Side-chain requirements for a minibinder against FlgN

A tyrosine set among phenylalanines and leucines, with an arginine close by, marks one end of a long, mostly helical site on the flagellar protein FlgN from Stappiaceae. A 63-residue minibinder was varied against this site, each candidate being made from and compared with the reference, the best design up to that point. All structures and binding effects described here were computed, and none is an experimental result.

Target sequence: MPQKTPSRVRLPQTYIAEVEAAISNAIAVAEELISVTEEETRRLSSGRPEAIEELVARKKKLASDFEEFLQKYKAERNLFMLASDERFEALQVKTNHLAKILIENTDHLKRAMTANERRIETIMRAIREQQTSVSPYGANGVQRHQGQAPISMHTGHKA

Starting binder: MDEEIIELLKKAIENGDDNGDSRDLIFKLLGLILRYIPDEDDKFLDKIFKFSKLFDDDFDDDD

The two are predicted to dock like this:
Amino acid sequence: MPQKTPSRVRLPQTYIAEVEAAISNAIAVAEELISVTEEETRRLSSGRPEAIEELVARKKKLASDFEEFLQKYKAERNLFMLASDERFEALQVKTNHLAKILIENTDHLKRAMTANERRIETIMRAIREQQTSVSPYGANGVQRHQGQAPISMHTGHKA
Amino acid sequence: MDEEIIELLKKAIENGDDNGDSRDLIFKLLGLILRYIPDEDDKFLDKIFKFSKLFDDDFDDDD
Repeated sequence: MPQKTPSRVRLPQTYIAEVEAAISNAIAVAEELISVTEEETRRLSSGRPEAIEELVARKKKLASDFEEFLQKYKAERNLFMLASDERFEALQVKTNHLAKILIENTDHLKRAMTANERRIETIMRAIREQQTSVSPYGANGVQRHQGQAPISMHTGHKA
Repeated sequence: MDEEIIELLKKAIENGDDNGDSRDLIFKLLGLILRYIPDEDDKFLDKIFKFSKLFDDDFDDDD
């Protein structure tokens, strides 16, 4: 009686080559992510927000690619253990560097958000004070004629 | 609350040996940070965009 055996014979060398290629690609992704993230941090420190959108888009793509590797590693951990110690050491060095760069970037991002919020609040406060001015020059700074024209204001707020 | 994840990652890197358990922890924590970072970048970009809109458009909403 013949037995059906779904034999997927894959040589161990094939699996080793696959996991070492995945690790090498992850290192390359991490290197690019470090570079983009360092540049974002430099721009956040300089207060140049208009140039950062392209970096953020690249950063998101690279972060997604690296997270995909991490998910694959987690799902196939025993298979990844077939890779050489030298390959894993290289990955760990790069991953530790990436982690430090991301931690620093997160701190700068928080600082930049706080500074931006303070700038907005300062500007909004100044606008509100201008609108409720009790200036000796009159509320609107009207010139020529006594600037409080009879129709200068009526209660225009309604909810 | 992501500060806890960051502190754990810092400690894992400082204390980590060349063993699989230390590597697994670092990878797990880094994965969490990588998922969080896009949201923080988006919050920042959204705030900058709203600020630019206040000045470039005749937008007088101050509520």

The binder's first helix lay against target A99 and I103. Its second ran from that tyrosine, target Y73, past K59 and K60 to I120 and I123.

The first candidate was D2A/F27W/D41E/F44L. Binder D2 had no lasting contact, F27 lay among target L70, Y73, L91 and T95, D41 paired with target K59, and F44 touched target L44, I52, L109, A112 and M113. The result was a predicted gain, and this became the reference. W27 additionally reached target F69 and F88 and hydrogen-bonded to T95, E41 kept its salt bridge, and L44 settled against target M113 and N116. The larger indole plausibly filled the aromatic pocket better, although its contribution was not isolated.

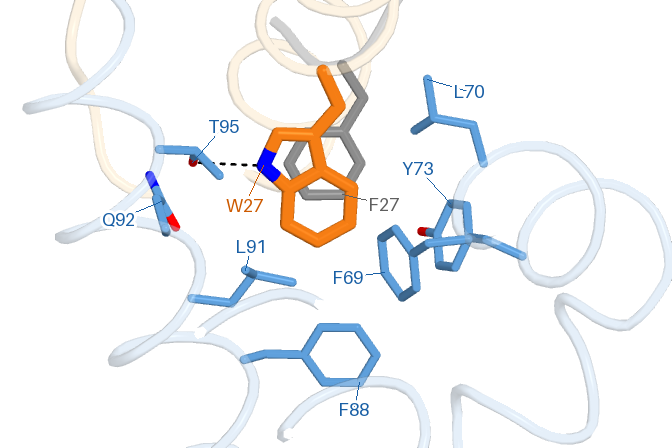
F27W among target F69, L70, Y73, F88, L91 and T95, with the old side chain gray, the new one orange and target residues blue. Each close-up shows one of several predicted models, with close polar atoms joined by dashes; the description keeps to bonds found in a majority of the models.

G20D/P38Y changed a loop glycine with no stable contact and a proline resting on target K60. It was predicted to bind more weakly. The binder docked differently, with D20 against target I127 and Y38 against T106, L109, K110 and M113, so these contacts belonged to another arrangement altogether.

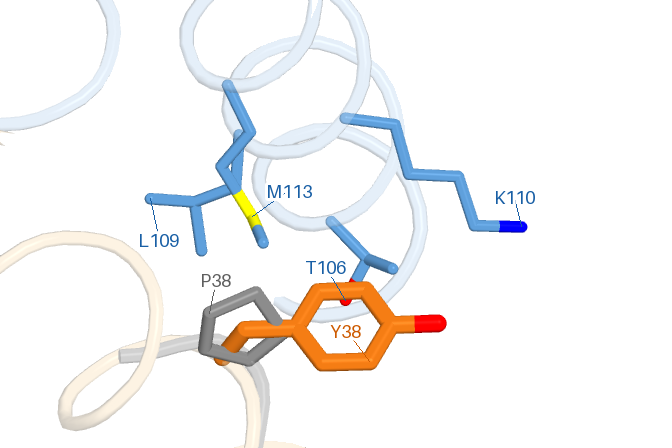
P38Y with target T106, L109, K110 and M113.

P38Y/L54D again replaced the proline on target K60, along with a leucine that had no steady partner. A large loss was predicted. Y38 met target A63 and hydrogen-bonded to E67, while the binder shifted and its L9 left target A99. The contacts did not reveal which substitution drove the shift.

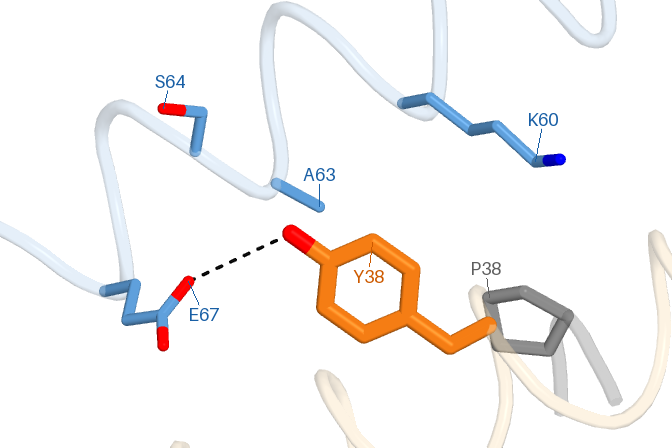
P38Y with target K60, A63, S64 and E67.

In L34V/L45I, the original L34 touched target L33, F66 and L102, and L45 touched target E50, I52 and E53. The predicted loss was large, with no reliable binding arrangement. Both replacements branch at the beta carbon, which may have cost leucine's reach and helical preference.

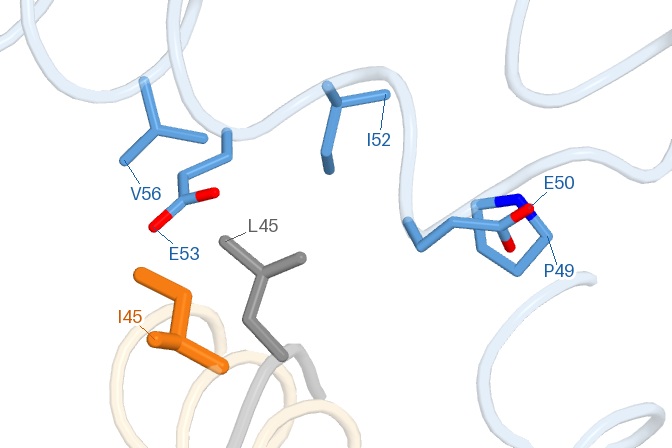
L45I with target P49, E50, I52, E53 and V56.

W27E/I48V altered the tryptophan in the aromatic pocket and an isoleucine on target P49 and E50. This candidate was predicted to bind much more weakly. In a shifted pose, E27 touched target L70 and K74 and paired with R77, while V48 retained only P49. A salt bridge was probably poor compensation for vacating a hydrophobic pocket.

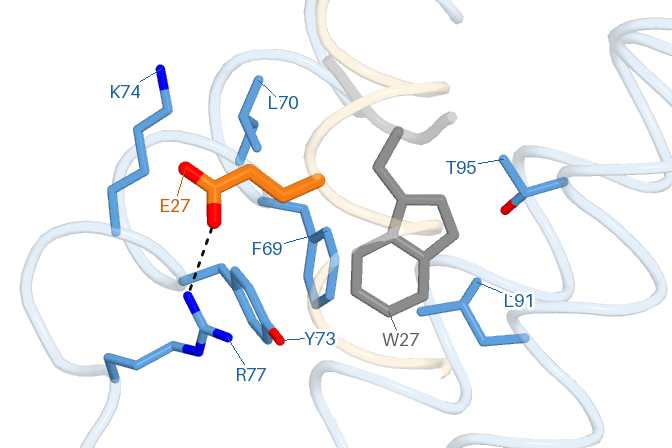
W27E with target F69, L70, Y73, K74, R77, L91 and T95.

Next came G31F/P38K/F51L/F55M. G31 grazed target E67 and L70, P38 rested on target K60, and the phenylalanines together covered target I120, I123, M124 and I127. A large predicted loss followed. The binder moved, F31 only brushed target L70, and K38 paired with target E67. L51 and M55 left target M124 and I127 uncovered, suggesting that this patch suited broad rings.

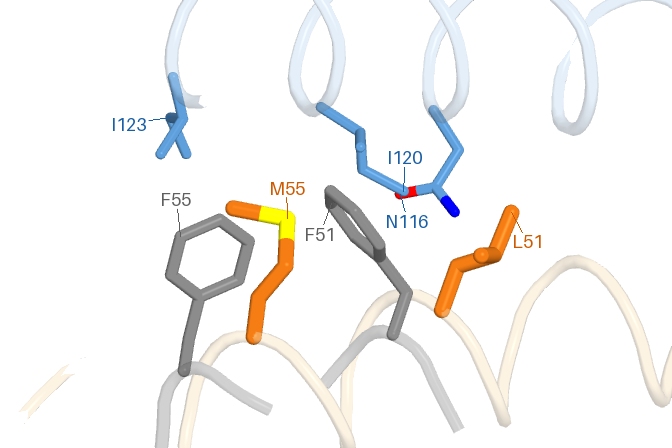
F51L/F55M with target N116, I120 and I123.

L34Q/E40F/D42E/L45I replaced the leucines on target F66 and I52, a glutamate skirting target L109 and M113, and an aspartate paired with target K60. Binding was predicted to be far weaker, and no dependable complex emerged. A polar amide in place of L34 was one plausible liability.

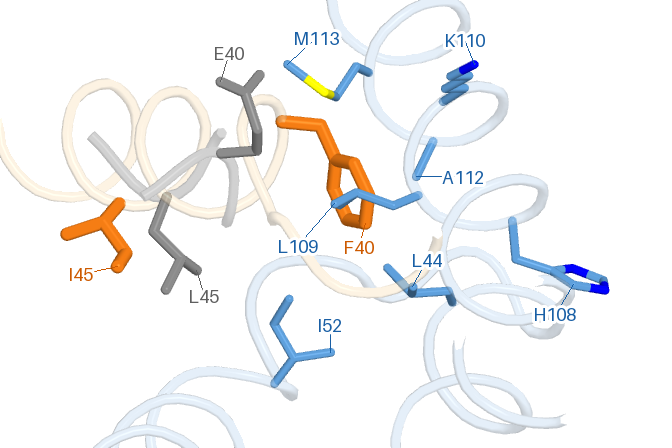
L45I/E40F with target L44, I52, L109, A112 and M113.

Y36A/E40M removed a tyrosine with no persistent contact and the glutamate at the edge of target L109 and M113. The candidate was predicted to bind more tightly and was adopted as the reference. A36 made no contact, but M40 lay across target T106, L109, K110 and M113. A flexible, uncharged chain likely suited this largely nonpolar surface better than a carboxylate, though Y36A may also have contributed.

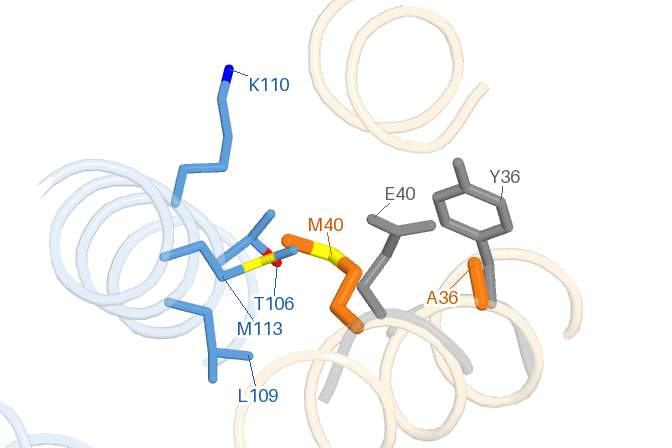
E40M/Y36A with target T106, L109, K110 and M113.

In I33L/I37D/F49H/F51L, the old I33 grazed target L102 and T106, I37 touched L102, F49 touched E53, and F51 covered I120, I123 and M124. The prediction was a large loss. The binder shifted, and none of the new residues held a contact. Charge beside target L102 and a smaller side chain at binder position 51 were both possible causes.

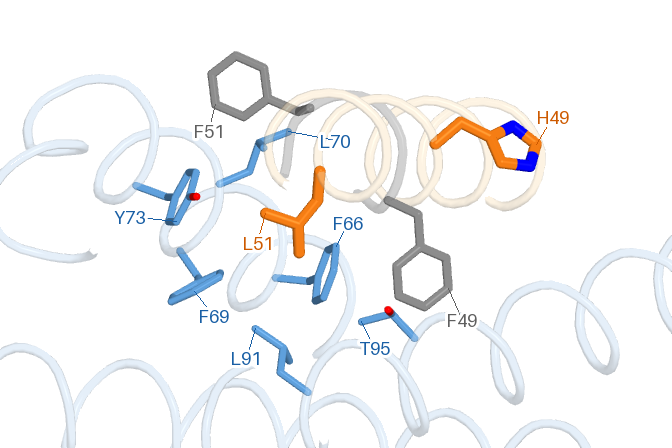
F51L/F49H with target F66, F69, L70, Y73, L91 and T95.

G31H/L34W/D42W/F51W enlarged residues lying, respectively, near target L70, against F66, paired with K60 and over I120. It was predicted to bind far more weakly and had no credible pose. The added bulk may have crowded an already close interface.

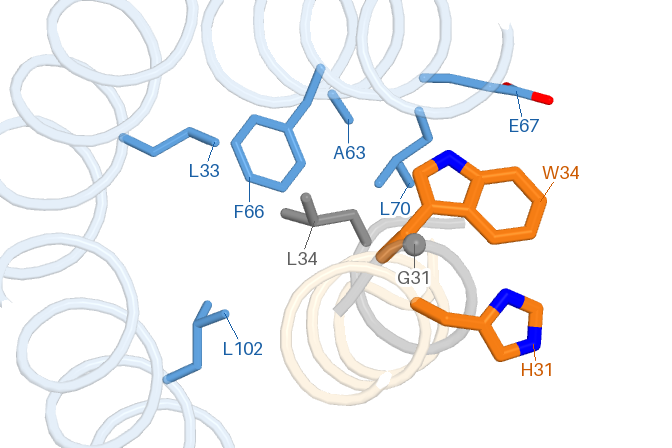
L34W/G31H with target L33, A63, F66, E67, L70 and L102.

I13V/R23L/D42S/K47F followed. I13 touched target A99 and K100, R23 hydrogen-bonded to target Y73 and lay on F88 and Q92, and D42 and K47 paired with target K60 and E117. The predicted loss was large. V13 kept only target K100, L23 only Q92, S42 had no partner, and F47 moved onto I120. Losing the salt bridges together with some first-helix packing probably outweighed that new contact.

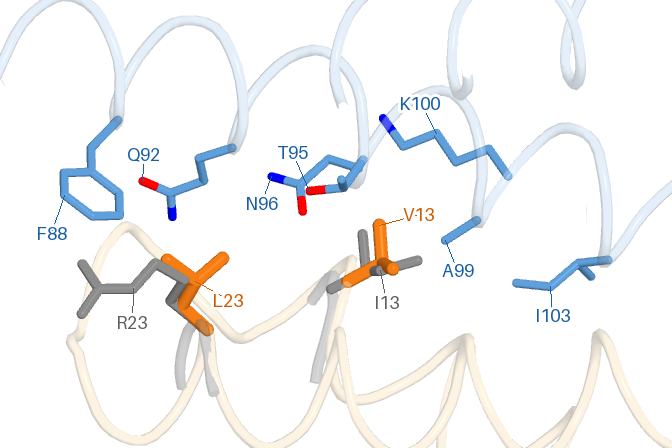
R23L/I13V with target F88, Q92, A99 and K100.

I13M/K47E/I48L/F49V changed residues contacting target A99 and K100, E117, P49 and E50, and E53, respectively. Much weaker binding was predicted, without a trustworthy structure. Reversing the charge opposite target E117 could have turned attraction into repulsion.

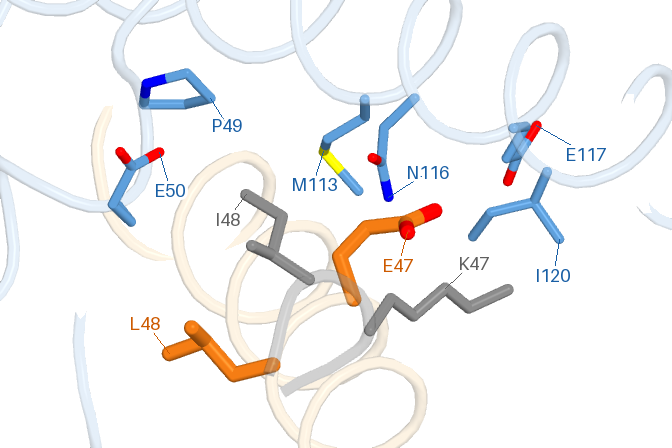
I48L/K47E with target P49, E50, M113 and E117.

R23T/K43S shortened the arginine on target Y73, F88 and Q92 and a lysine that just reached target M113. Predicted binding was essentially unchanged, and the reference was retained. T23 hydrogen-bonded to target Q92 and S43 still brushed M113, suggesting that neither long basic chain was essential.

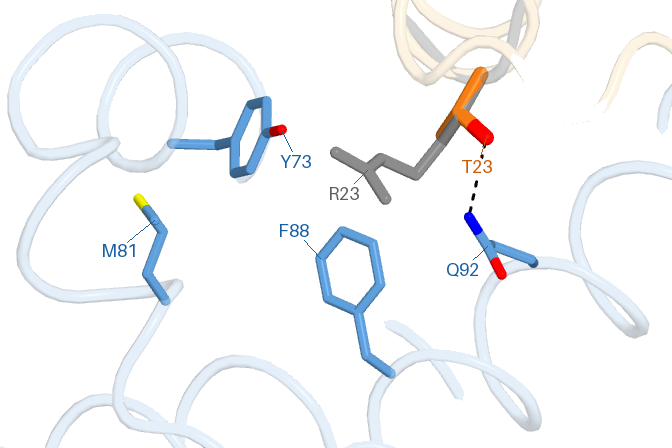
R23T with target Y73, M81, F88 and Q92.

R23T/D24F/L30N/L34W replaced the same arginine, an aspartate bonded to target Y73 and R77, L30 on target F66, T95 and A99, and L34 on target L33, A63, F66 and L102. It gave a large predicted loss and no convincing complex. Since R23T had just been tolerated, the likelier causes were the lost aspartate bonds and the disturbed leucine packing.

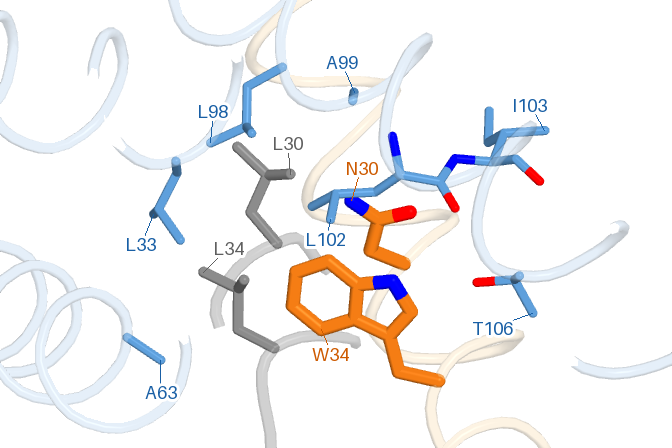
L34W/L30N with target L33, A63, A99 and L102.

I37Q/P38Y altered neighbours resting on target L102 and K60. No appreciable change was predicted, so it was not carried forward. Q37 hydrogen-bonded to target K59, N105, T106 and the L102 backbone, and Y38 to K60. Binder D42 lost its salt bridge and L34 left target F66, which perhaps cancelled the benefit. Tyrosine at position 38 was thus tolerable in this company.

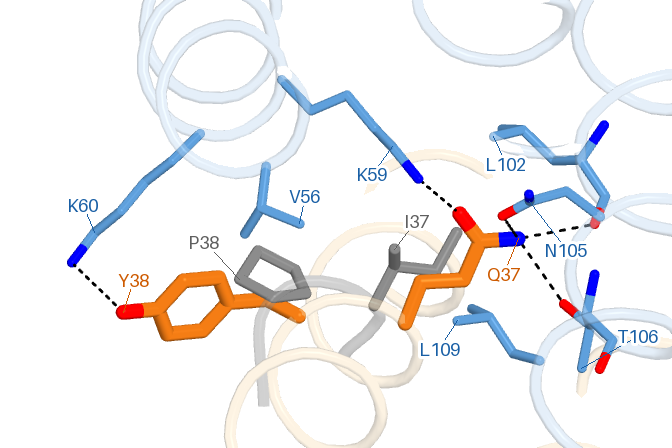
I37Q/P38Y with target V56, K59, K60, L102, N105 and T106.

In E3Q/L9V/D18N/E41D, the original E3 paired with target K110, L9 touched target A99 and I103, D18 sat near the like-charged target E89, and E41 paired with target K59. This candidate was predicted to bind much more weakly. Q3 lost the salt bridge, V9 lost target A99, N18 grazed target Q92, and D41 kept its pairing. A loosened first helix may have outweighed any relief of repulsion.

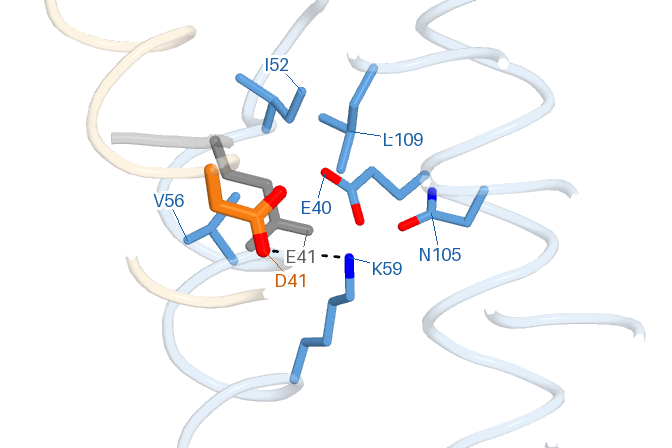
E41D with target E40, V56, K59 and L109.

R23T/L54D changed the arginine beside target Y73 and the leucine without a steady contact. Predicted binding stayed about level, and the reference stood. T23 again bonded to target Q92, and D54 remained unengaged. The earlier loss with P38Y/L54D therefore seemed to depend on the combination.

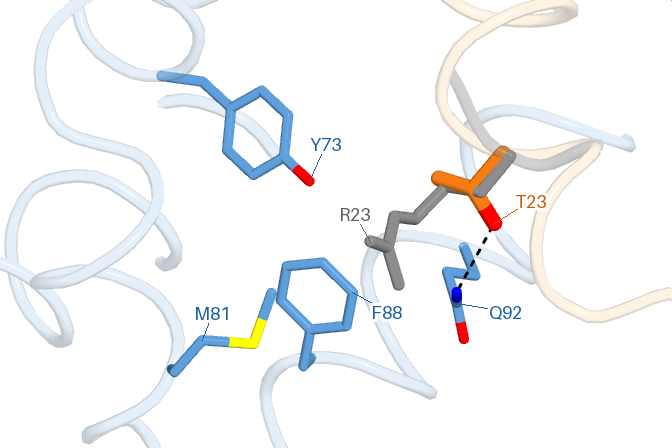
R23T with target Y73, M81, F88 and Q92.

K43R/L45N replaced the lysine grazing target M113 and the leucine on target E50, I52 and E53. The outcome was a predicted loss. R43 made the same glancing contact, whereas N45 kept target I52 and E53 but lost E50. As position 43 had already tolerated serine, the shorter, polar N45 was the likelier cause.

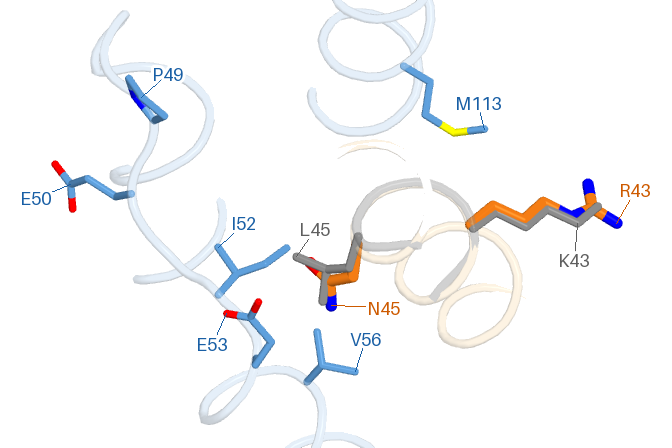
L45N/K43R with target E50, I52, E53 and M113.

I6Y/I13F/R35K/I48V changed I6 on target I103 and T106, I13 on target A99 and K100, R35 paired with target E67, and I48 on target P49 and E50. A large loss was predicted. K35 and V48 kept their partners, but Y6 held only target I103, F13 moved to target N96, and binder E3 lost its salt bridge. The rings probably fitted poorly beneath the first helix.

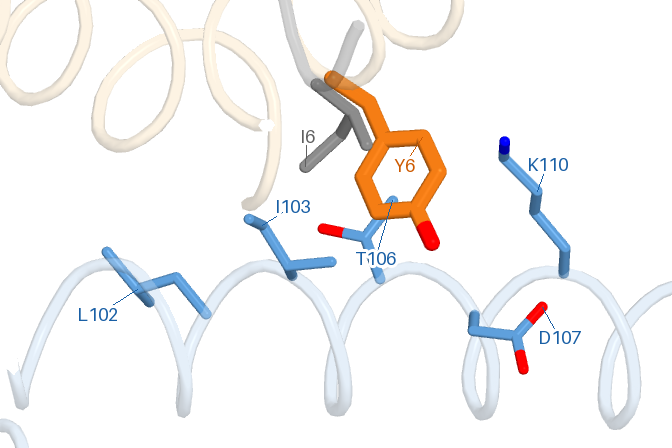
I6Y with target L102, I103, T106 and K110.

The best design overall carried D2A/F27W/Y36A/E40M/D41E/F44L. It had a confidently modelled interface and was predicted to bind much more tightly than the starting binder.

Final binder: MAEEIIELLKKAIENGDDNGDSRDLIWKLLGLILRAIPDMEDKLLDKIFKFSKLFDDDFDDDD

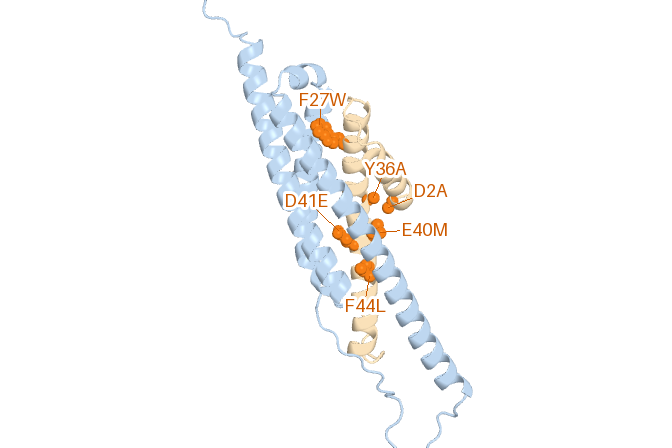
The final complex, with the target pale blue, the binder pale orange and side chains differing from the start as orange spheres.

The predictions favored a long strip of fitted hydrophobic side chains on the binder: tryptophan at 27 in the pocket beside target Y73, leucines at 30 and 34 against target F66, methionine at 40 over target L109 and M113, leucine at 45 on target I52, and phenylalanines at 51 and 55 around target I123. Aliphatic residues at 6, 9 and 13 held the first helix against target A99 and I103. Complementary charges bordered this strip, with acids at binder 3, 24, 41 and 42 facing target K110, R77, K59 and K60, and bases at 35 and 47 facing target E67 and E117. Binder positions 23, 43 and 54 allowed some freedom.

Because substitutions were always combined, these assignments remained inferences. On balance, the predictions argued against charge in the aromatic pocket, replacement of binder L34 or L45, smaller residues at 51, aromatic bulk at 6 and 13, and trading packing or salt bridges for extra hydrogen bonds.